Minibinder variants against a HicB family protein from Sutterellaceae

Target sequence: MTEIYQYPVKATPNGEGGFIGSFRDVPEALTEAESIEELKEMALDALVTSIDFYEEDGREFPAPSAPQPGELMIELPPEAVRRIKALEAR

Starting binder sequence: PKVEELVEDLMEIVVGEKLEGEEFRLSLAHQIFKMIDENPELDRSHVDEIKDIIIRLAKEYGVDDEVDEDLLKQALRVMLRQAERFKAAANQ

Backbone model:
Amino acid sequence: MTEIYQYPVKATPNGEGGFIGSFRDVPEALTEAESIEELKEMALDALVTSIDFYEEDGREFPAPSAPQPGELMIELPPEAVRRIKALEAR
Amino acid sequence: PKVEELVEDLMEIVVGEKLEGEEFRLSLAHQIFKMIDENPELDRSHVDEIKDIIIRLAKEYGVDDEVDEDLLKQALRVMLRQAERFKAAANQ
């Protein structure tokens, strides 16, 4: 059974009609979008992109925290979860 | 150099807002996103240059305690790779 990895993302208005997405668990995984719907797509991509750099640097990927009020949950696809688990086994 | 001018402009905006902590970091992030969007020639090869200029200017403005250099580098790596991917998808 594959574990489900969901990361909370906070959407903060950018002051110009869009939103910045930020992850408490992976603070470098920042993104920006023009709507909440687009933000979900961009946040997933930013999170998956950050895995690339953890792999390059040889670091374990941070574990997800429980959500706080108002945060959105971003579920990683199975292939991304396998990459994270491979980093932990190193 | 054009990269230095771009970063000087964004830092003047961010510092001029007189923000602290998370608000400073989010404002900086927003201005970096605008710079990247407006200047498609910027890519991952510019990460260290952009980072170094931001850190230098943060020291000159007296706000270097608001910027974590390692986190900034990692965020730039993510931001620029994402920008490259989405521009490639849009352009075919």

All structures here are computed, and each effect comes from comparing modelled complexes rather than from measurement.

1. p.Lys59Arg on the target: probably a wash for predicted binding. The comparison is with the template, meaning the best design so far, which at this point is the starting binder. Position 59 lies in the binder's third helix, and neither lysine nor arginine makes a lasting contact with the target from there. The replacement also keeps the positive charge, so little changes for the interface. The template stays as it is.

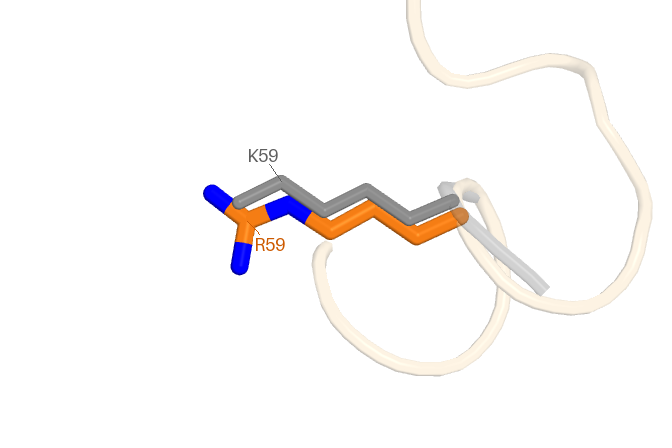
Close-up of p.Lys59Arg, with no target residue near enough to draw; in the close-ups the old side chain is gray, the new one orange and target residues blue. Here and below, any dashes link polar atoms that lie close in one sampled model; some don't hold up in repeat predictions, and the text doesn't count them.

2. The p.Phe86Arg mutant is assessed next, and its predicted binding is on par with that of the template. Phe86, in the binder's fourth helix, rests against target Met42 and Asp45. Arginine keeps the contact with Met42, as its long aliphatic stem allows, but loses Asp45 and forms no salt bridge with it despite the opposite charges. The aromatic ring therefore seems dispensable here. The replacement is not kept.

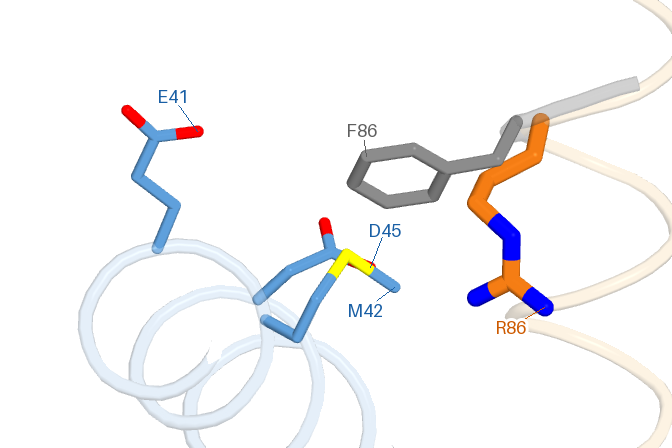
The p.Phe86Arg site with target Glu41, Met42 and Asp45.

3. The predicted affinity of p.Phe33Leu, set against the template, comes out ahead. Phe33, in the binder's second helix, lies against target Leu30, Thr31 and Glu32. Leucine keeps Thr31 and Glu32 and gives up Leu30. Elsewhere, binder His30 gains a contact with target Ile20, and binder Gln82 settles against target Asp45. A plausible reading is that the smaller, still hydrophobic side chain fits this strand of the target more comfortably and lets other binder residues sit closer. This mutant becomes the template.

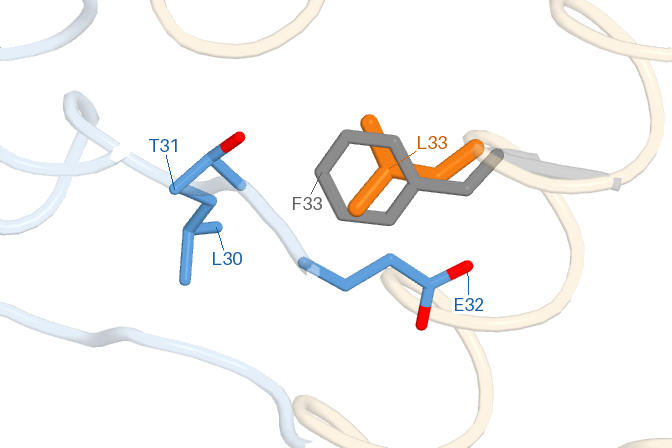
The p.Phe33Leu site with target Leu30, Thr31 and Glu32.

4. Computed p.Pro1Gln + p.Lys2Ser + p.Gln82Arg versus the template: the outcome is positive for binding. The first two replacements lie in the binder's N-terminal loop, which has no lasting hold on the target before or after. In the fourth helix, Gln82 hydrogen-bonds to target Thr31, Asp45 and the backbone of Met42, and lies against Met42 and Asp45. Arginine keeps the bonds to Thr31 and the Met42 backbone, forms a salt bridge with Asp45, and lays its stem along Asp45, Ala46 and Thr49. Binder Ala29 also picks up target Leu30, while binder Val78 loses target Glu28 and Ala46. A long, positive hydrogen-bond donor suits this acidic site, so Arg82 is the likeliest source of the gain, although it is not tested alone. All three replacements enter the template.

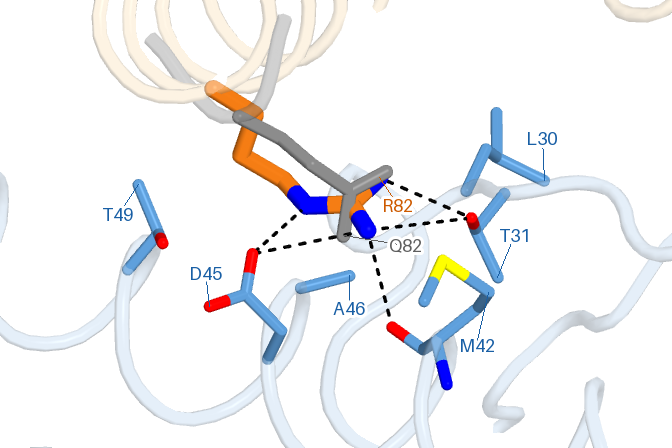
The p.Gln82Arg site, with target residues including Thr31, Met42, Asp45, Ala46 and Thr49.

5. The sequence containing p.Glu12Ala + p.Arg44Glu + p.Leu80Phe is predicted to bind the target with essentially unchanged tightness. These positions belong to the binder's first, third and fourth helices, respectively, and none engages the target in either form. Binder Arg85 moves its salt bridge from target Asp45 to Asp52, exchanging one acidic partner for another. Even a charge reversal appears to be tolerated away from the interface, at least in this combination. The template is retained.

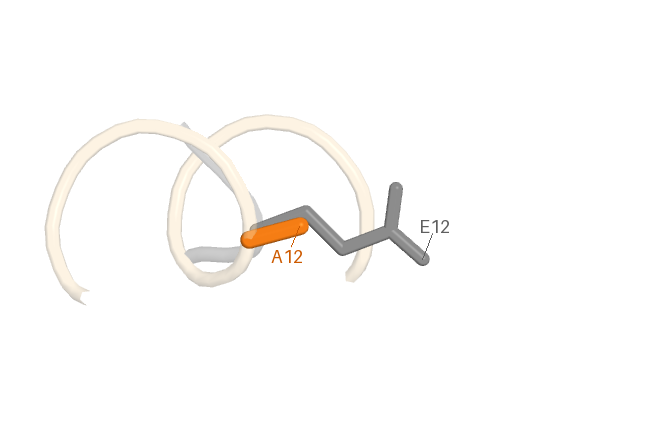
The p.Glu12Ala site, with no target residue close enough to be shown.

6. p.Leu72Val + p.Met79Ile + p.Phe86Ala on the target: a probable wash in the models. All three sit in the binder's fourth helix. Position 72 stays clear of the target. Met79 leans on target Leu30, which the shorter, branched isoleucine only grazes, and alanine at 86 gives up the contacts with target Met42 and Asp45. Binder Arg85 again trades target Asp45 for Asp52, and also loses its hydrogen bond to target Thr49. That these losses cost nothing evident suggests that they are peripheral, in line with mutant 2. None of the replacements is carried forward.

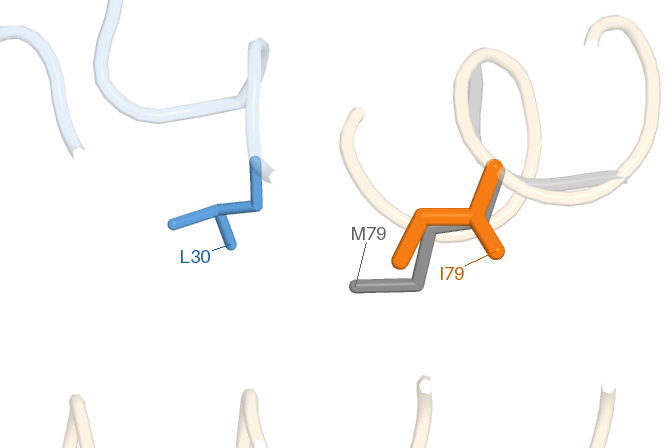
The p.Met79Ile site beside target Leu30.

7. Here p.Lys59Arg is assessed again, now on the template carrying Leu33 and Arg82, and its computed binding is level with that template's. Position 59 still does not engage the target. The only new contact is elsewhere, between binder Arg85 and target Thr49, and it brings no clear benefit. The template keeps Lys59.

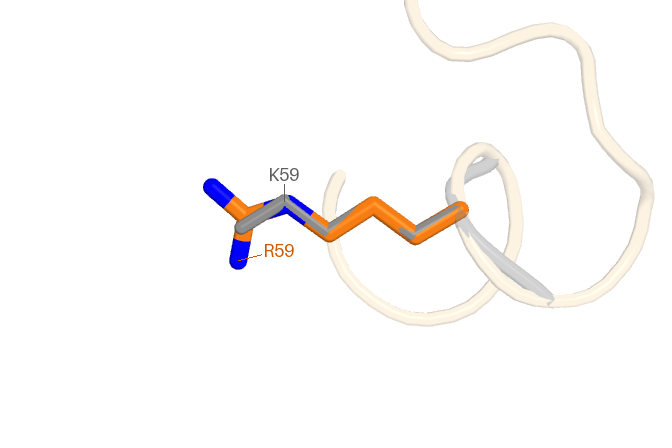
The p.Lys59Arg site on the updated template, with no target residue in drawing range.

8. The modelled affinity of p.His30Tyr, set against the template, comes out even. His30, in the binder's second helix, touches target Asn14, Ile20 and Glu32 and hydrogen-bonds to Glu16 and Glu32. Tyrosine covers the same residues and also lies against Glu16, keeping the hydrogen bond there but losing the one to Glu32. Binder Arg85 switches from target Asp45 to Asp52. The site evidently has room for a larger polar ring without rewarding it. His30 remains.

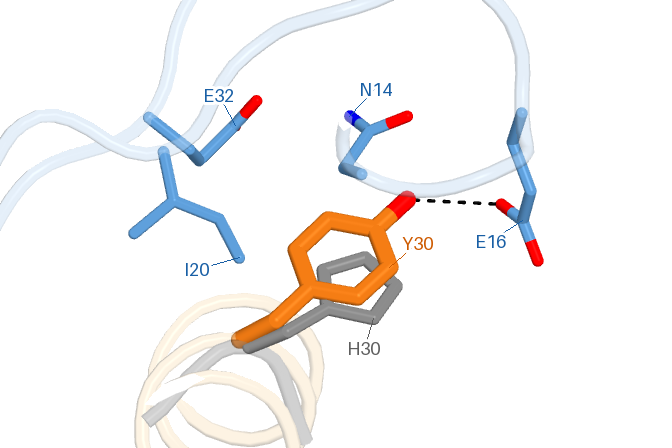
The p.His30Tyr site with target Asn14, Glu16, Ile20 and Glu32.

9. Computed p.Gln74Lys + p.Arg81Gln + p.Arg82Leu versus the template: the outcome is strongly negative for binding. All three positions are on the binder's fourth helix. Gln74 rests on target Glu28, and lysine loses that contact. Arg81 lies along target Thr49, Asp52 and Phe53 and forms salt bridges with Asp52 and Glu56, none of which glutamine retains. Leucine at 82 cannot reproduce the arginine's bonds to target Thr31, Met42 and Asp45, and merely brushes target Leu30. The binder moves to a different position on the target, and its Arg77 and Arg85 lose their salt bridges to target Asp57 and Asp45, respectively. Removing neighboring arginines from an acidic surface probably unseats the helix, though the damage cannot be divided among the replacements. The template stands.

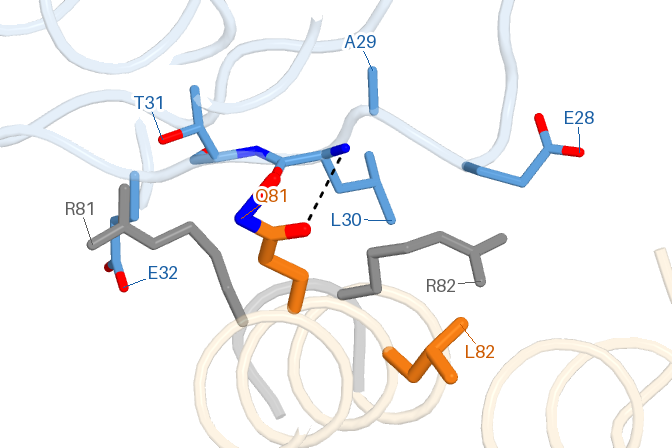
p.Arg82Leu and p.Arg81Gln, with the old binder overlaid on the new pose and target residues Glu28 through Glu32 drawn.

10. The sequence containing p.Leu71Glu is expected to bind the target about as tightly as the template does. Leu71, in the binder's fourth helix, touches target Pro27 and Glu28. Glutamate keeps Pro27 and loses Glu28, as might be expected of like charges. Since a hydrophobic side chain can give way to an acidic one without evident cost, this position is probably at the exposed rim of the interface. The template keeps Leu71.

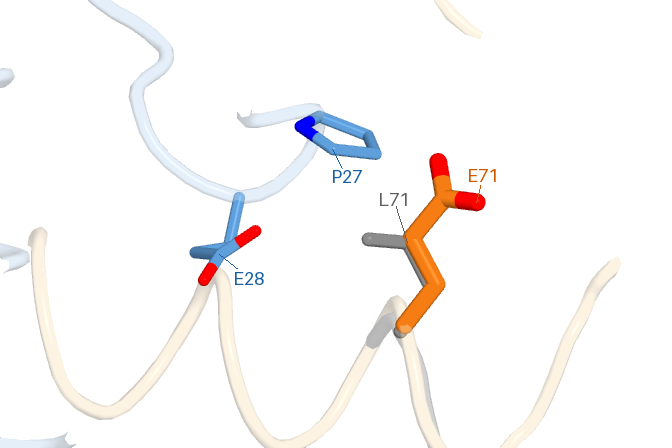
The p.Leu71Glu site with target Pro27 and Glu28.

11. p.His30Asn on the target: probably no change in predicted binding. The shorter asparagine keeps only the contact with target Ile20, giving up Asn14 and the hydrogen bonds to Glu16 and Glu32. Binder Arg85 once more shifts from target Asp45 to Asp52. Together with mutant 8, this suggests that the histidine's bonds add little net stability, perhaps because water can serve those glutamates about as well. The replacement is dropped.

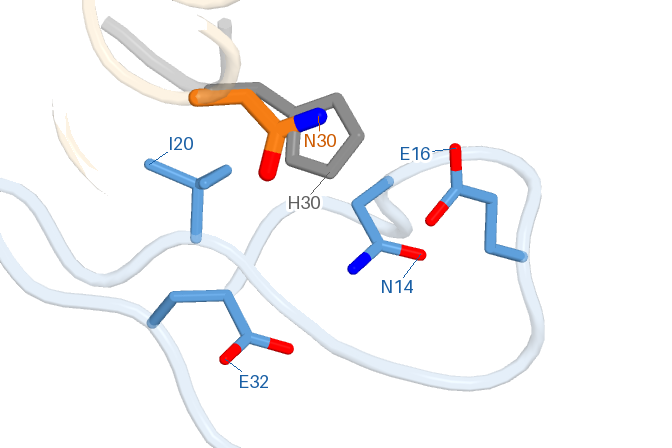
The p.His30Asn site with target Asn14, Glu16, Ile20 and Glu32.

12. For p.Lys34Gln + p.Ala75Ser + p.Arg77Thr, predicted binding is weaker than that of the template. In the binder's second helix, Lys34 forms a salt bridge with target Glu16, whereas glutamine hydrogen-bonds to target Glu32 instead. In the fourth helix, Ala75 sits against target Glu28, while serine only skims Pro27, Glu28 and Leu30. Threonine at 77 still touches target Phe53 but lacks the arginine's salt bridges to Glu56 and Asp57. A new hydrogen bond from binder Arg25 to the backbone of target Pro27 does not make up the difference. Lost charge pairing is a reasonable explanation, but no single replacement can be blamed. The template is unchanged.

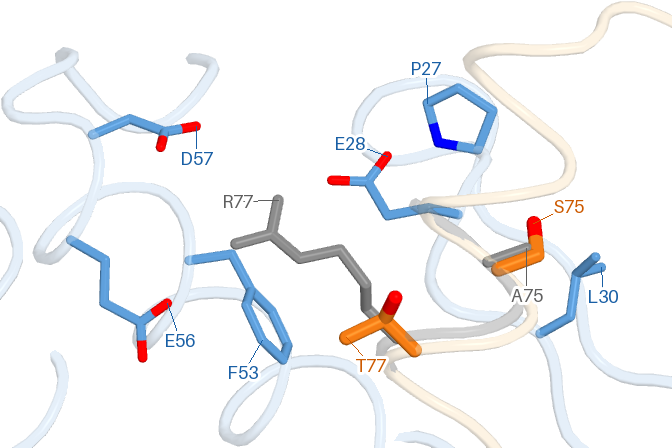
p.Arg77Thr and p.Ala75Ser with target Pro27, Glu28, Leu30, Phe53, Glu56 and Asp57.

13. The computed affinity of p.Glu22Tyr + p.Leu71Phe + p.Arg77Asp, set against the template, comes out far behind. Glu22, in the binder's second helix, pairs with target Lys10, and tyrosine exchanges that salt bridge for a hydrogen bond to target Ser22. Phenylalanine at 71 keeps target Pro27 and Glu28 and adds Leu30. Aspartate at 77 hardly reaches target Phe53 and puts a negative charge where arginine pairs with target Glu56 and Asp57. Repulsion there could explain why the drop is larger than with the neutral threonine of mutant 12, although the accompanying replacements differ and may contribute. None is kept.

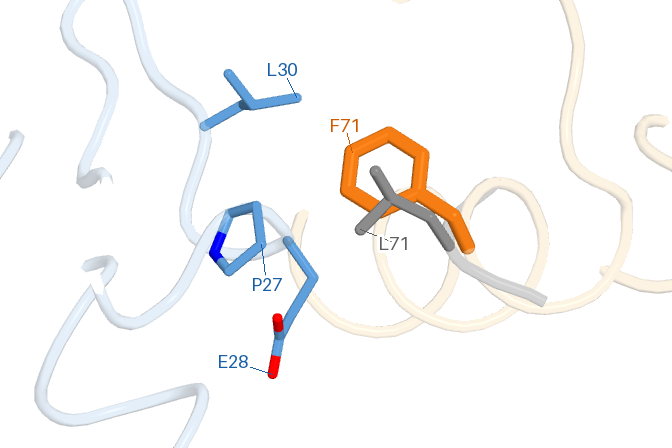
The p.Leu71Phe site with target Pro27, Glu28 and Leu30.

14. Computed p.Glu22Ser + p.Val78Tyr + p.Arg85Lys versus the template: the outcome is sharply negative for binding. Serine at 22 loses the salt bridge to target Lys10 and finds no substitute. Val78, in the binder's fourth helix, nestles against target Thr49, Ser50 and Phe53, while tyrosine leaves these and meets target Ala29 instead. Lysine at 85 keeps the hydrogen bond to target Thr49 but not the salt bridge to Asp45. Further contacts disappear between binder Leu33 and target Glu32, binder Arg81 and target Thr49, and binder Arg82 and target Asp45. Such widespread loosening suggests that tyrosine is too bulky for the valine's place, though the lost salt bridges may also matter. The template stays.

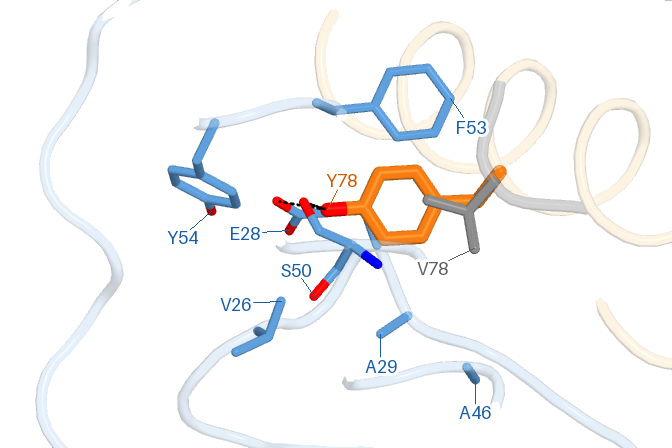
The p.Val78Tyr site, with target residues including Ala29, Ala46, Ser50 and Phe53.

15. The sequence containing p.Leu71Ser + p.Ala75Val + p.Arg82Ala is predicted to bind the target more loosely. Serine at 71 lets go of target Pro27 and Glu28, while valine at 75 keeps target Glu28 and adds Leu30. Alanine at 82 has only faint contact with target Asp45 and Thr49, and the arginine's hydrogen bonds and salt bridge are gone. Elsewhere, binder Ala29 loses target Leu30, while binder Arg25, Val78 and Arg85 gain the target's Pro27 backbone, Glu28 and Asp52, respectively. Given the tolerance of position 71 in mutant 10, the loss of Arg82 is the leading suspect, but it is not isolated. The replacements are not adopted.

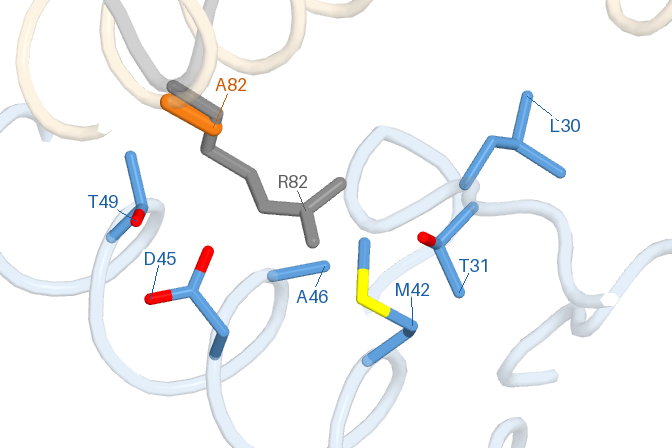
The p.Arg82Ala site, with target residues including Thr31, Met42, Asp45 and Thr49.

16. p.Arg85Leu on the target: a probable wash for modelled binding. Arg85, in the binder's fourth helix, forms a salt bridge with target Asp45 and a hydrogen bond to Thr49. Leucine makes no lasting contact, and binder Val78 also slips away from target Thr49. The ease with which Arg85 changes partners in earlier mutants fits a mobile side chain that contributes little. It also makes position 85 an unlikely cause of the drop in mutant 14. The template keeps Arg85.

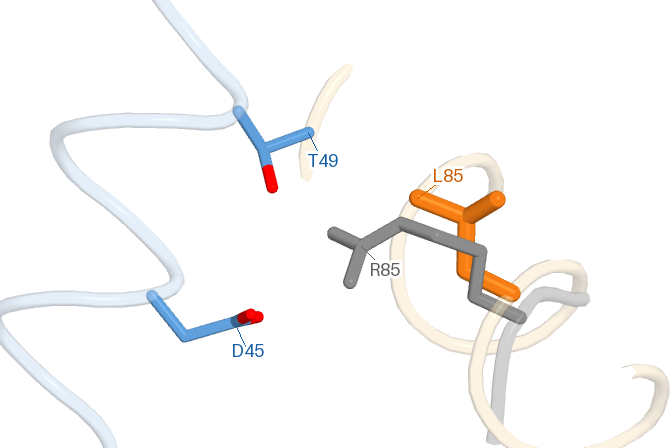
The p.Arg85Leu site with target Asp45 and Thr49.

The best design overall is mutant 4, which differs from the start by p.Pro1Gln + p.Lys2Ser + p.Phe33Leu + p.Gln82Arg. It is predicted to bind far better than the starting binder, and its interface is modelled with confidence.

Final binder sequence: QSVEELVEDLMEIVVGEKLEGEEFRLSLAHQILKMIDENPELDRSHVDEIKDIIIRLAKEYGVDDEVDEDLLKQALRVMLRRAERFKAAANQ

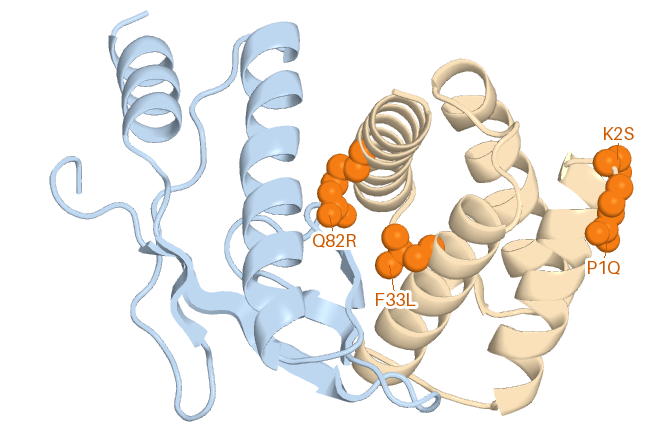
The whole final complex, with the target pale blue, the binder pale orange and the side chains that differ from the start as orange spheres.

The predictions favor a binder whose fourth helix presents long, positive side chains to the target's acidic helical surface. Arg82 serves target Asp45, Thr31 and the Met42 backbone, Arg81 serves Asp52 and Glu56, and Arg77 serves Glu56 and Asp57. Among them, a compact hydrophobic residue such as Val78 fits against target Thr49, Ser50 and Phe53. On the binder's second helix, leucine is preferred to phenylalanine at 33, against target Thr31 and Glu32. Binder Glu22 and Lys34, which complement target Lys10 and Glu16, are best retained. Only the preference at 33 rests on an isolated replacement, and the others are inferred from combined mutants.

Binder positions 30, 71, 85 and 86 touch the target but tolerate the single replacements tried, and changes confined to positions away from the interface bring no predicted gain. The models argue against stripping the arginines from 77, 81 and 82, placing an acid at 77, or putting a bulky ring at 78.